Client: What surface of the target does this binder cover?

Consultant: A largely helical face of an HTH marR-type domain-containing protein from Actinomycetes, where leucines lie among charged and polar residues. All structures and binding changes here are computational predictions, not observations.

Client: The target sequence is: MSSESKDSLIAQFAEDRQELARLVMSDRLRPLLGLELTLRQLKAVLLVTAGTAVTGSQLASALHVSPPTISASVDKLVDLGYLVRSEAGSDRRVKRLVPTAKAQQLYDRLFARHEESDELVATLALEDLAALVRGTSALRRALERRTDGER

The starting minibinder, 92 residues long, is: GFIEVDYEINLAQLFLAAIGMGIEIIDTFSDPDDENVEGMLIAFYYRGRRYYLEIIVDHGKTYVNAPNASPEEVREVARELYERVEELIEER

The two are predicted to dock like this:
Amino acid sequence: MSSESKDSLIAQFAEDRQELARLVMSDRLRPLLGLELTLRQLKAVLLVTAGTAVTGSQLASALHVSPPTISASVDKLVDLGYLVRSEAGSDRRVKRLVPTAKAQQLYDRLFARHEESDELVATLALEDLAALVRGTSALRRALERRTDGER
Amino acid sequence: GFIEVDYEINLAQLFLAAIGMGIEIIDTFSDPDDENVEGMLIAFYYRGRRYYLEIIVDHGKTYVNAPNASPEEVREVARELYERVEELIEER
């Protein structure tokens, strides 16, 4: 009865993206669901590993928490094996936070880009694959326009 | 307002599951001085509608809210989110 609207299609696309992500949830993320970290601790590990924060002061500022609170969080993350404190760097009197292999593995599992395998895409009917190419190309061009407009 | 639910949502697990499910995390909150209070705001699509679901965990209790939704609707949406996260955990 009701006609398809742009808003309706946007909602359907978002639901499909959510369902596709759920269906292809990789083995990479499942081991991480058992983490014994608070959200604050998880955010701290990710920020340090990304290089966004390299000192406790930078981390406190990024997380909007007090310096004593962040120091306690860092102590815990060191105890859990995610971070180490180091005097290496350009200012050797300032302790820097360095991610361990454990932190790097967590980060890589979260942020390594997954693209749909060519094998799955090859199973689509030609008509559906062509439509997918049209849709994804249009979205890429829209993003490029937004990025150019921000200059 | 906020409604207490009878299940616990671990926000770090939700954060990871949301990344894996393509759910948009709009914001996160950590109380500056109380490590037992954290929150998250997500955009979650359910039955063709986008919900802006606020989730606060306060000393082991979980509270949920979504603007412009009835308390019954908020309970339903939050339960669906919780069940999707639990399904991912159970499939490991």
């Amino acid at each position: 009865m009701s006609s398809e609207s742009k808003d309706s299609l946007i909602a359907q696309f978002a639901e499909d993206r959510q369902e596709l992500a759920r269906l292809v949830m990789s083995d990479r993320l499942r081991p991480l669901l058992g983490l014994e970290l608070t959200l604050r601790q998880l955010k701290a590990v990710l920020l340090v590993t990304a290089g966004t924060a390299v000192t406790g002061s930078q981390l406190a500022s990024a997380l909007h928490v007090s310096p004593p609170t962040i120091s306690a969080s860092v102590d815990k993350l060191v105890d859990l094996g995610y971070l180490v404190r180091s005097e290496a760097g350009s200012d050797r009197r300032v302790k820097r936070l360095v991610p361990t292999a454990k932190a790097q593995q967590l980060y890589d599992r979260l942020f390594a880009r997954h693209e749909e395998s060519d094998e799955l895409v090859a199973t689509l009917a030609l008509e559906d694959l062509a439509a997918l190419v049209r849709g994804t190309s249009a979205l890429r061009r829209a993003l490029e326009r937004r990025t150019d407009g921000e200059r | 307002g906020f409604i207490e639910v009878d299940y616990e949502i671990n926000l770090a697990q939700l954060f990871l599951a949301a990344i894996g499910m393509g759910i948009e995390i709009i914001d996160t909150f950590s109380d500056p001085d109380d490590e037992n209070v954290e929150g998250m705001l997500i955009a979650f699509y359910y039955r063709g509608r986008r919900y802006y679901l606020e989730i606060i965990v306060d000393h082991g209790k979980t509270y949920v809210n979504a603007p412009n939704a009835s308390p019954e609707e908020v309970r339903e949406v939050a339960r669906e989110l919780y069940e999707r996260v639990e399904e991912l955990i159970e499939e490991r």

What does the first step, Asp31Ala in a binder loop, do?

Consultant: Predicted binding is about the same, so the working design stays as it is. Either residue hydrogen-bonds to target Arg40 through its backbone, which probably makes the acidic side chain dispensable.

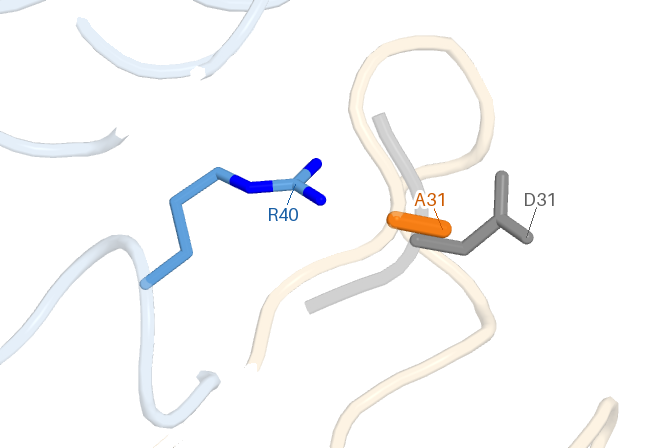
Asp31Ala beside target Arg40, with the old side chain gray, the new one orange and target residues blue. Dashes in these pictures mark polar contacts in a single prediction; the text follows the consensus of the predictions, so the two can differ.

Client: And Glu38Lys in strand 3, with Glu87Ala in helix 2?

Consultant: That pair is predicted to bind far worse, with no reliable placement on the target. Binder Glu38 had hydrogen-bonded to the backbone of target Leu39 and Arg40, while Glu87 only grazed target Arg22. Losing those bonds is the likelier cause, though this step doesn't separate the mutations.

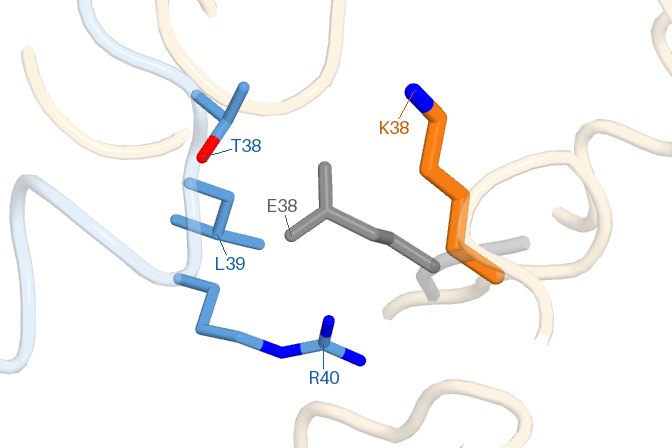
Glu38Lys with target Thr38, Leu39 and Arg40.

Client: What about Phe15Tyr in helix 1?

Consultant: It is predicted to bind about equally well. Tyrosine keeps the ring's contacts with target Leu39 and Leu42, and loses Leu46 at no apparent cost.

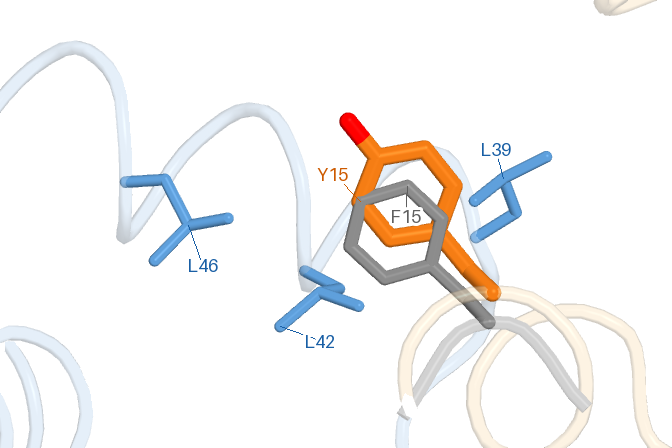
Phe15Tyr with target Leu39, Leu42 and Leu46.

Client: And Phe15Met?

Consultant: Again, predicted binding hardly moves. Methionine also reaches target Leu39 and Leu42 but not Leu46, so an aromatic ring seems unnecessary. Phe15 stays.

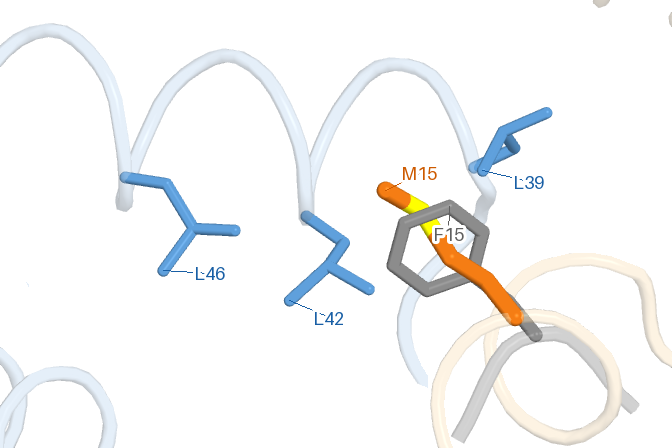
Phe15Met near target Leu39, Leu42 and Leu46.

Client: How about the loop mutation Pro32Ile, together with Glu87Asn?

Consultant: The prediction is essentially unchanged, and neither is kept. Binder residue 32 shifts its backbone hydrogen bonding from target Thr69 to Ser66, while binder Asp33 picks up Thr69, perhaps compensating. Asn87 makes no lasting contact.

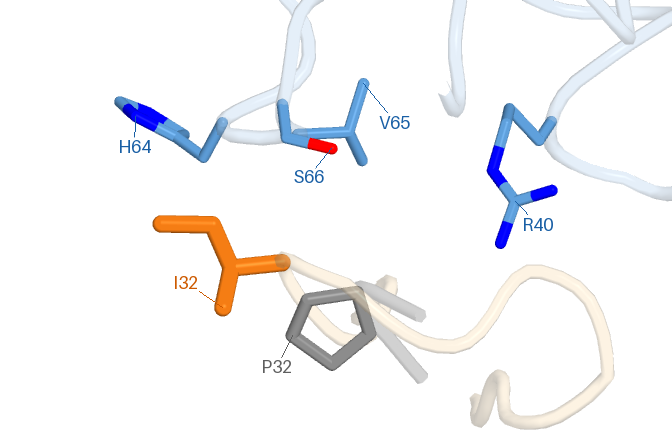
Pro32Ile with target Arg40, His64, Val65 and Ser66.

Client: What does Arg47Lys do, in another loop?

Consultant: It is predicted to bind much as before. The positive charge remains, but the backbone hydrogen bond to target Glu15 goes, suggesting that bond contributes little.

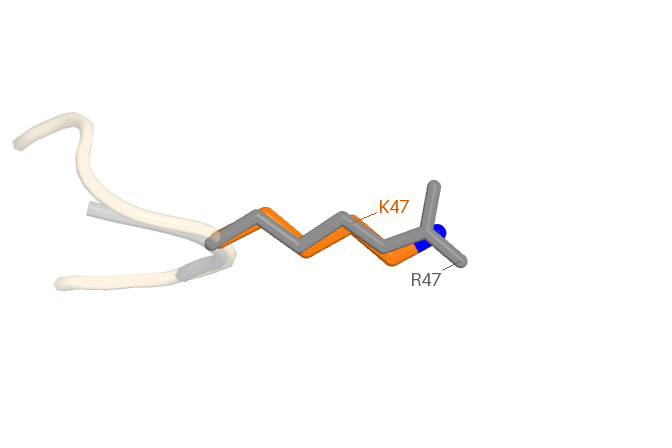
Arg47Lys, with the old binder laid onto the new pose and no target residue near enough to draw.

Client: And Gln13Leu in helix 1, with Ile23Asn in a loop?

Consultant: Together they make no real difference to predicted binding. Leu13 gives up glutamine's hydrogen bond to the backbone of target Leu33 and only brushes Leu32 and Leu35. Asn23 has less contact with target Gln18 than isoleucine had. The contacts don't explain why these losses are tolerated.

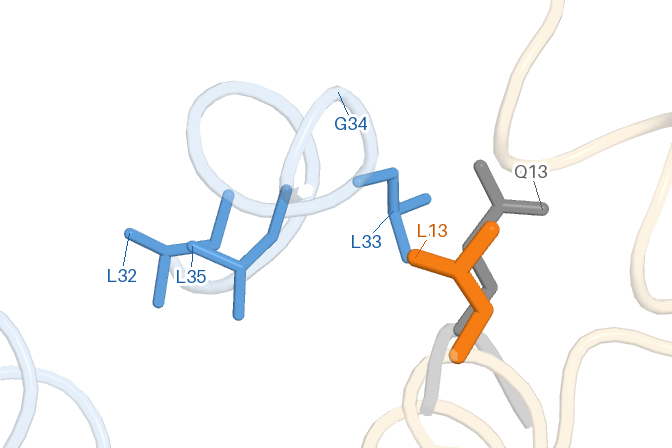
Gln13Leu beside target Leu32, Leu33, Gly34 and Leu35.

Client: What about Glu38Arg alone?

Consultant: The design is predicted to bind far worse, and its position on the target becomes uncertain. Glutamate can accept hydrogen bonds from the backbone NH groups of target Leu39 and Arg40. Arginine cannot, and its charge may also repel Arg40.

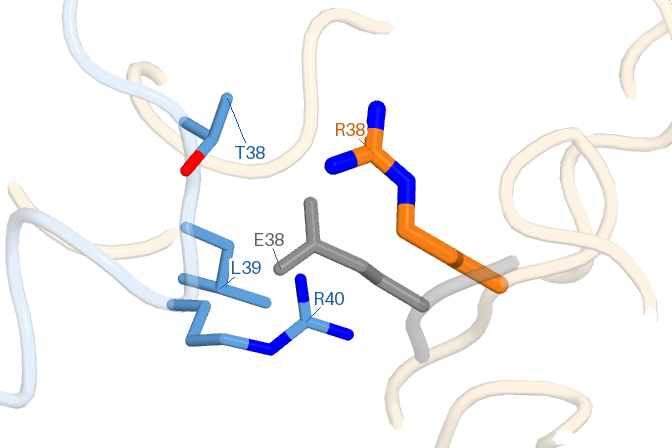
Glu38Arg with target Thr38, Leu39 and Arg40.

Client: And Ser30Ala in strand 2?

Consultant: This is predicted to bind better and becomes the working design. Serine lightly touched target Arg40 and Lys43; alanine lightly touches Arg40, His64 and Val65. Shedding a hydroxyl with no steady target partner may help, but the contacts offer no clear explanation, and binder Glu91 even loses its salt bridge to target Arg30.

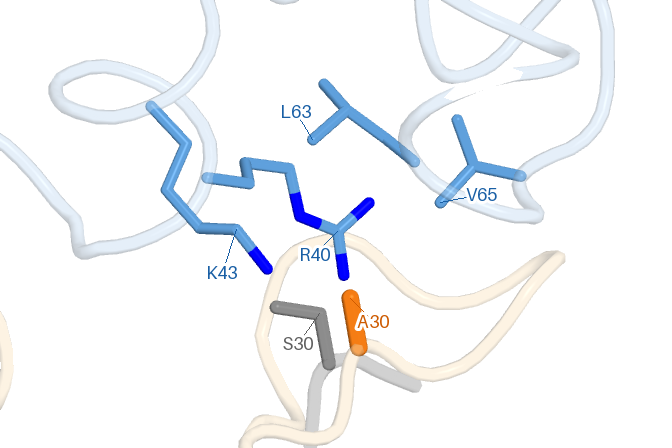
Ser30Ala among target Arg40, Lys43, Leu63 and Val65.

Client: On that design, what does Gly20Lys in helix 1 do?

Consultant: It is predicted to bind worse. Glycine lay at the edge of target Ala21, Arg22, Met25 and Leu29. Lysine skims Ala21, Leu29, Arg109 and Leu110 without settling against them. A positive charge probably suits these nonpolar and basic neighbors poorly.

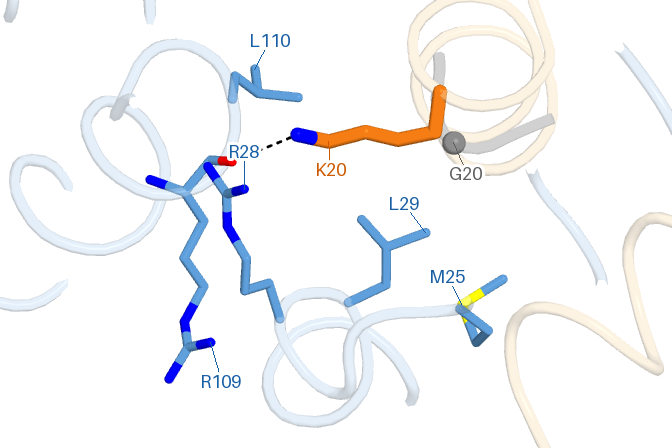
Gly20Lys with target Met25, Arg28, Leu29, Arg109 and Leu110.

Client: How does Glu38Met fare?

Consultant: Worse, by prediction. Methionine retains only a faint contact with target Leu39 and cannot reproduce the hydrogen bonds to the Leu39 and Arg40 backbone. Since a neutral replacement also suffers, charge repulsion is unlikely to be the whole story at this position.

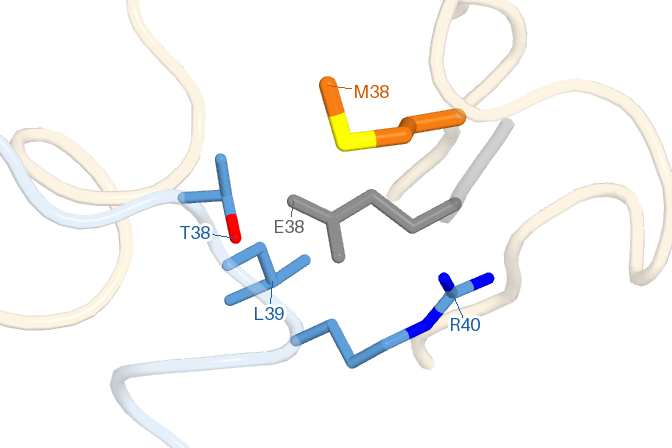
Glu38Met near target Thr38, Leu39 and Arg40.

Client: And Ala12Phe with Met21Leu, both in helix 1?

Consultant: The pair is predicted to bind worse. Phe12 extends alanine's contact with target Leu42 to Leu35 and Leu37, and Leu21 sits more firmly against target Arg22. However, binder Asn10 and Gln13 lose hydrogen bonds to the target backbone at Leu37 and Leu33. That may outweigh the added contact, though neither mutation can be blamed alone.

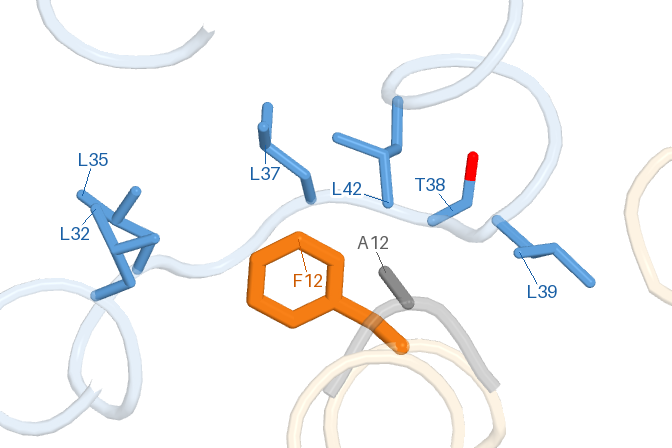
Ala12Phe with target Leu32, Leu35, Leu37, Thr38, Leu39 and Leu42.

Client: What about Ala12Tyr by itself?

Consultant: Predicted binding stays level, so it isn't kept. Tyrosine hydrogen-bonds to the backbone of target Leu32 and meets Leu33, Leu35, Leu37 and Thr38 as well as Leu42. Binder Asn10 and Asp34 lose their bonds to target Leu37 and Arg40, so gains and losses may cancel.

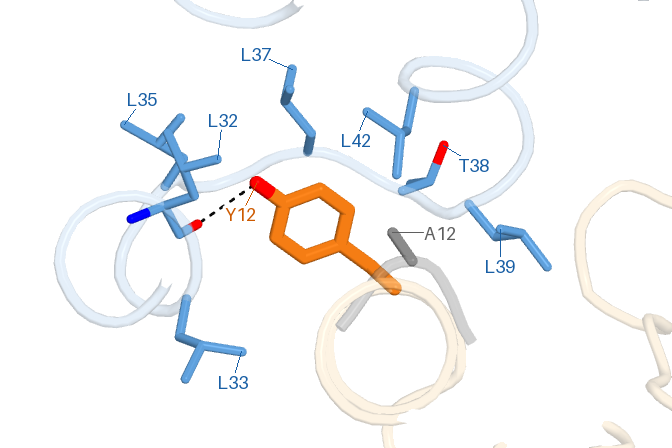
Ala12Tyr amid target Leu32, Leu33, Leu35, Leu37, Thr38, Leu39 and Leu42.

Client: And Ala12Gly with Leu16Ile, in the same helix?

Consultant: This step is predicted to bind better, and both mutations join the working design. Gly12 has only light contact with target Leu42 and its neighbors. Ile16 keeps target Leu32, Leu42 and Leu110 while trading Leu35 for Leu33, and binder Met21 now rests against target Arg22. The helix may seat more comfortably, but the credit belongs to the pair.

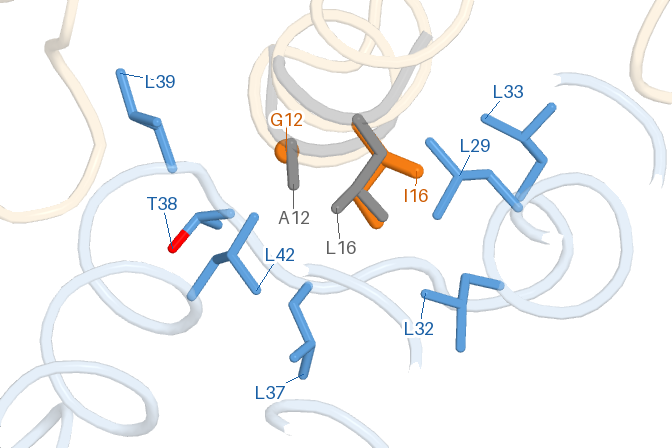
Leu16Ile and Ala12Gly with target Leu29, Leu32, Leu33, Leu37, Thr38, Leu39 and Leu42.

Client: What does Gly20Ile do?

Consultant: It is predicted to bind better and is carried forward. Where glycine made only glancing contacts, isoleucine nestles against target Ser26, Leu29, Arg30 and Leu33. Binder Ile19 gains target Met25, although Ile16 loses target Leu110. Given the lysine result, this space seems to reward nonpolar bulk rather than size alone.

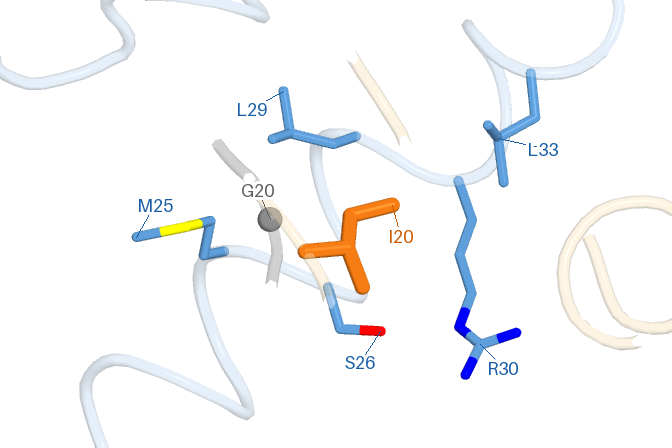
Gly20Ile with target Met25, Ser26, Leu29, Arg30 and Leu33.

Client: And Phe15Ala?

Consultant: Predicted binding is about unchanged, so Phe15 remains. Alanine loses target Leu42 and scarcely reaches Leu39. Alongside tyrosine and methionine, it suggests this side chain matters less than its contacts imply.

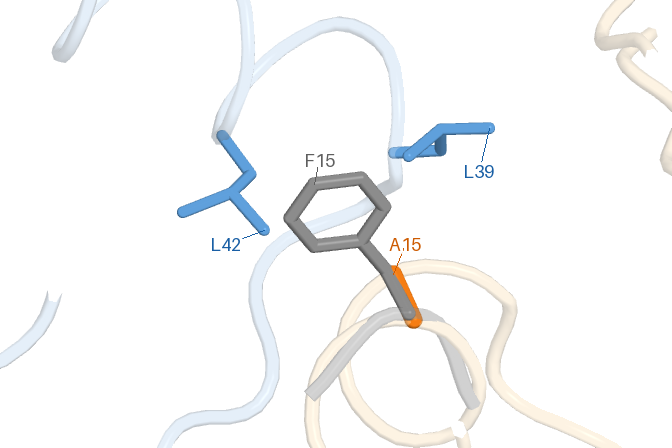
Phe15Ala beside target Leu39 and Leu42.

Client: Which design is best overall?

Consultant: The one carrying Ala12Gly, Leu16Ile, Gly20Ile and Ser30Ala. It is predicted to bind far better than the start, with a confidently modelled interface. Its sequence is: GFIEVDYEINLGQLFIAAIIMGIEIIDTFADPDDENVEGMLIAFYYRGRRYYLEIIVDHGKTYVNAPNASPEEVREVARELYERVEELIEER

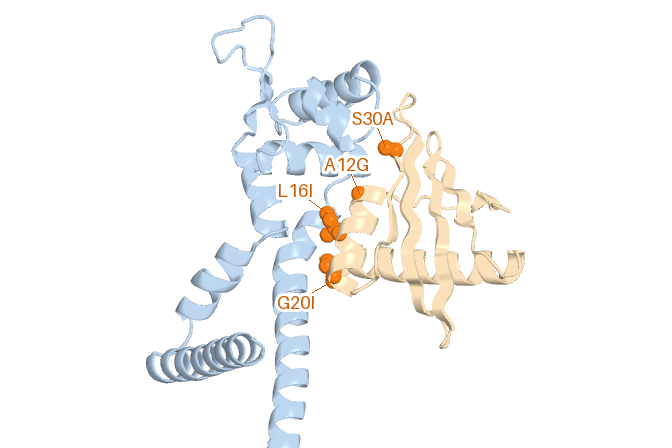
The final complex, with the target pale blue, the binder pale orange and side chains that differ from the start as orange spheres.

Client: So what does this target want from a binder?

Consultant: The predictions most clearly favor glutamate at binder position 38, hydrogen-bonding to the backbone of target Leu39 and Arg40. They also favor a nonpolar face on helix 1, where Ile16, Ile19 and Ile20 cover target Met25, Leu29, Leu32 and Leu33. Small residues suit binder position 30 and, alongside Ile16, position 12. Binder Asn10 and Gln13 add hydrogen bonds to the target backbone, while positions 15, 31 and 47 tolerate the substitutions tried.

They argue against lysine, arginine or methionine at binder position 38, and against lysine at 20. Aromatic bulk at 12 adds contacts without predicted benefit, apparently because it displaces hydrogen bonds nearby.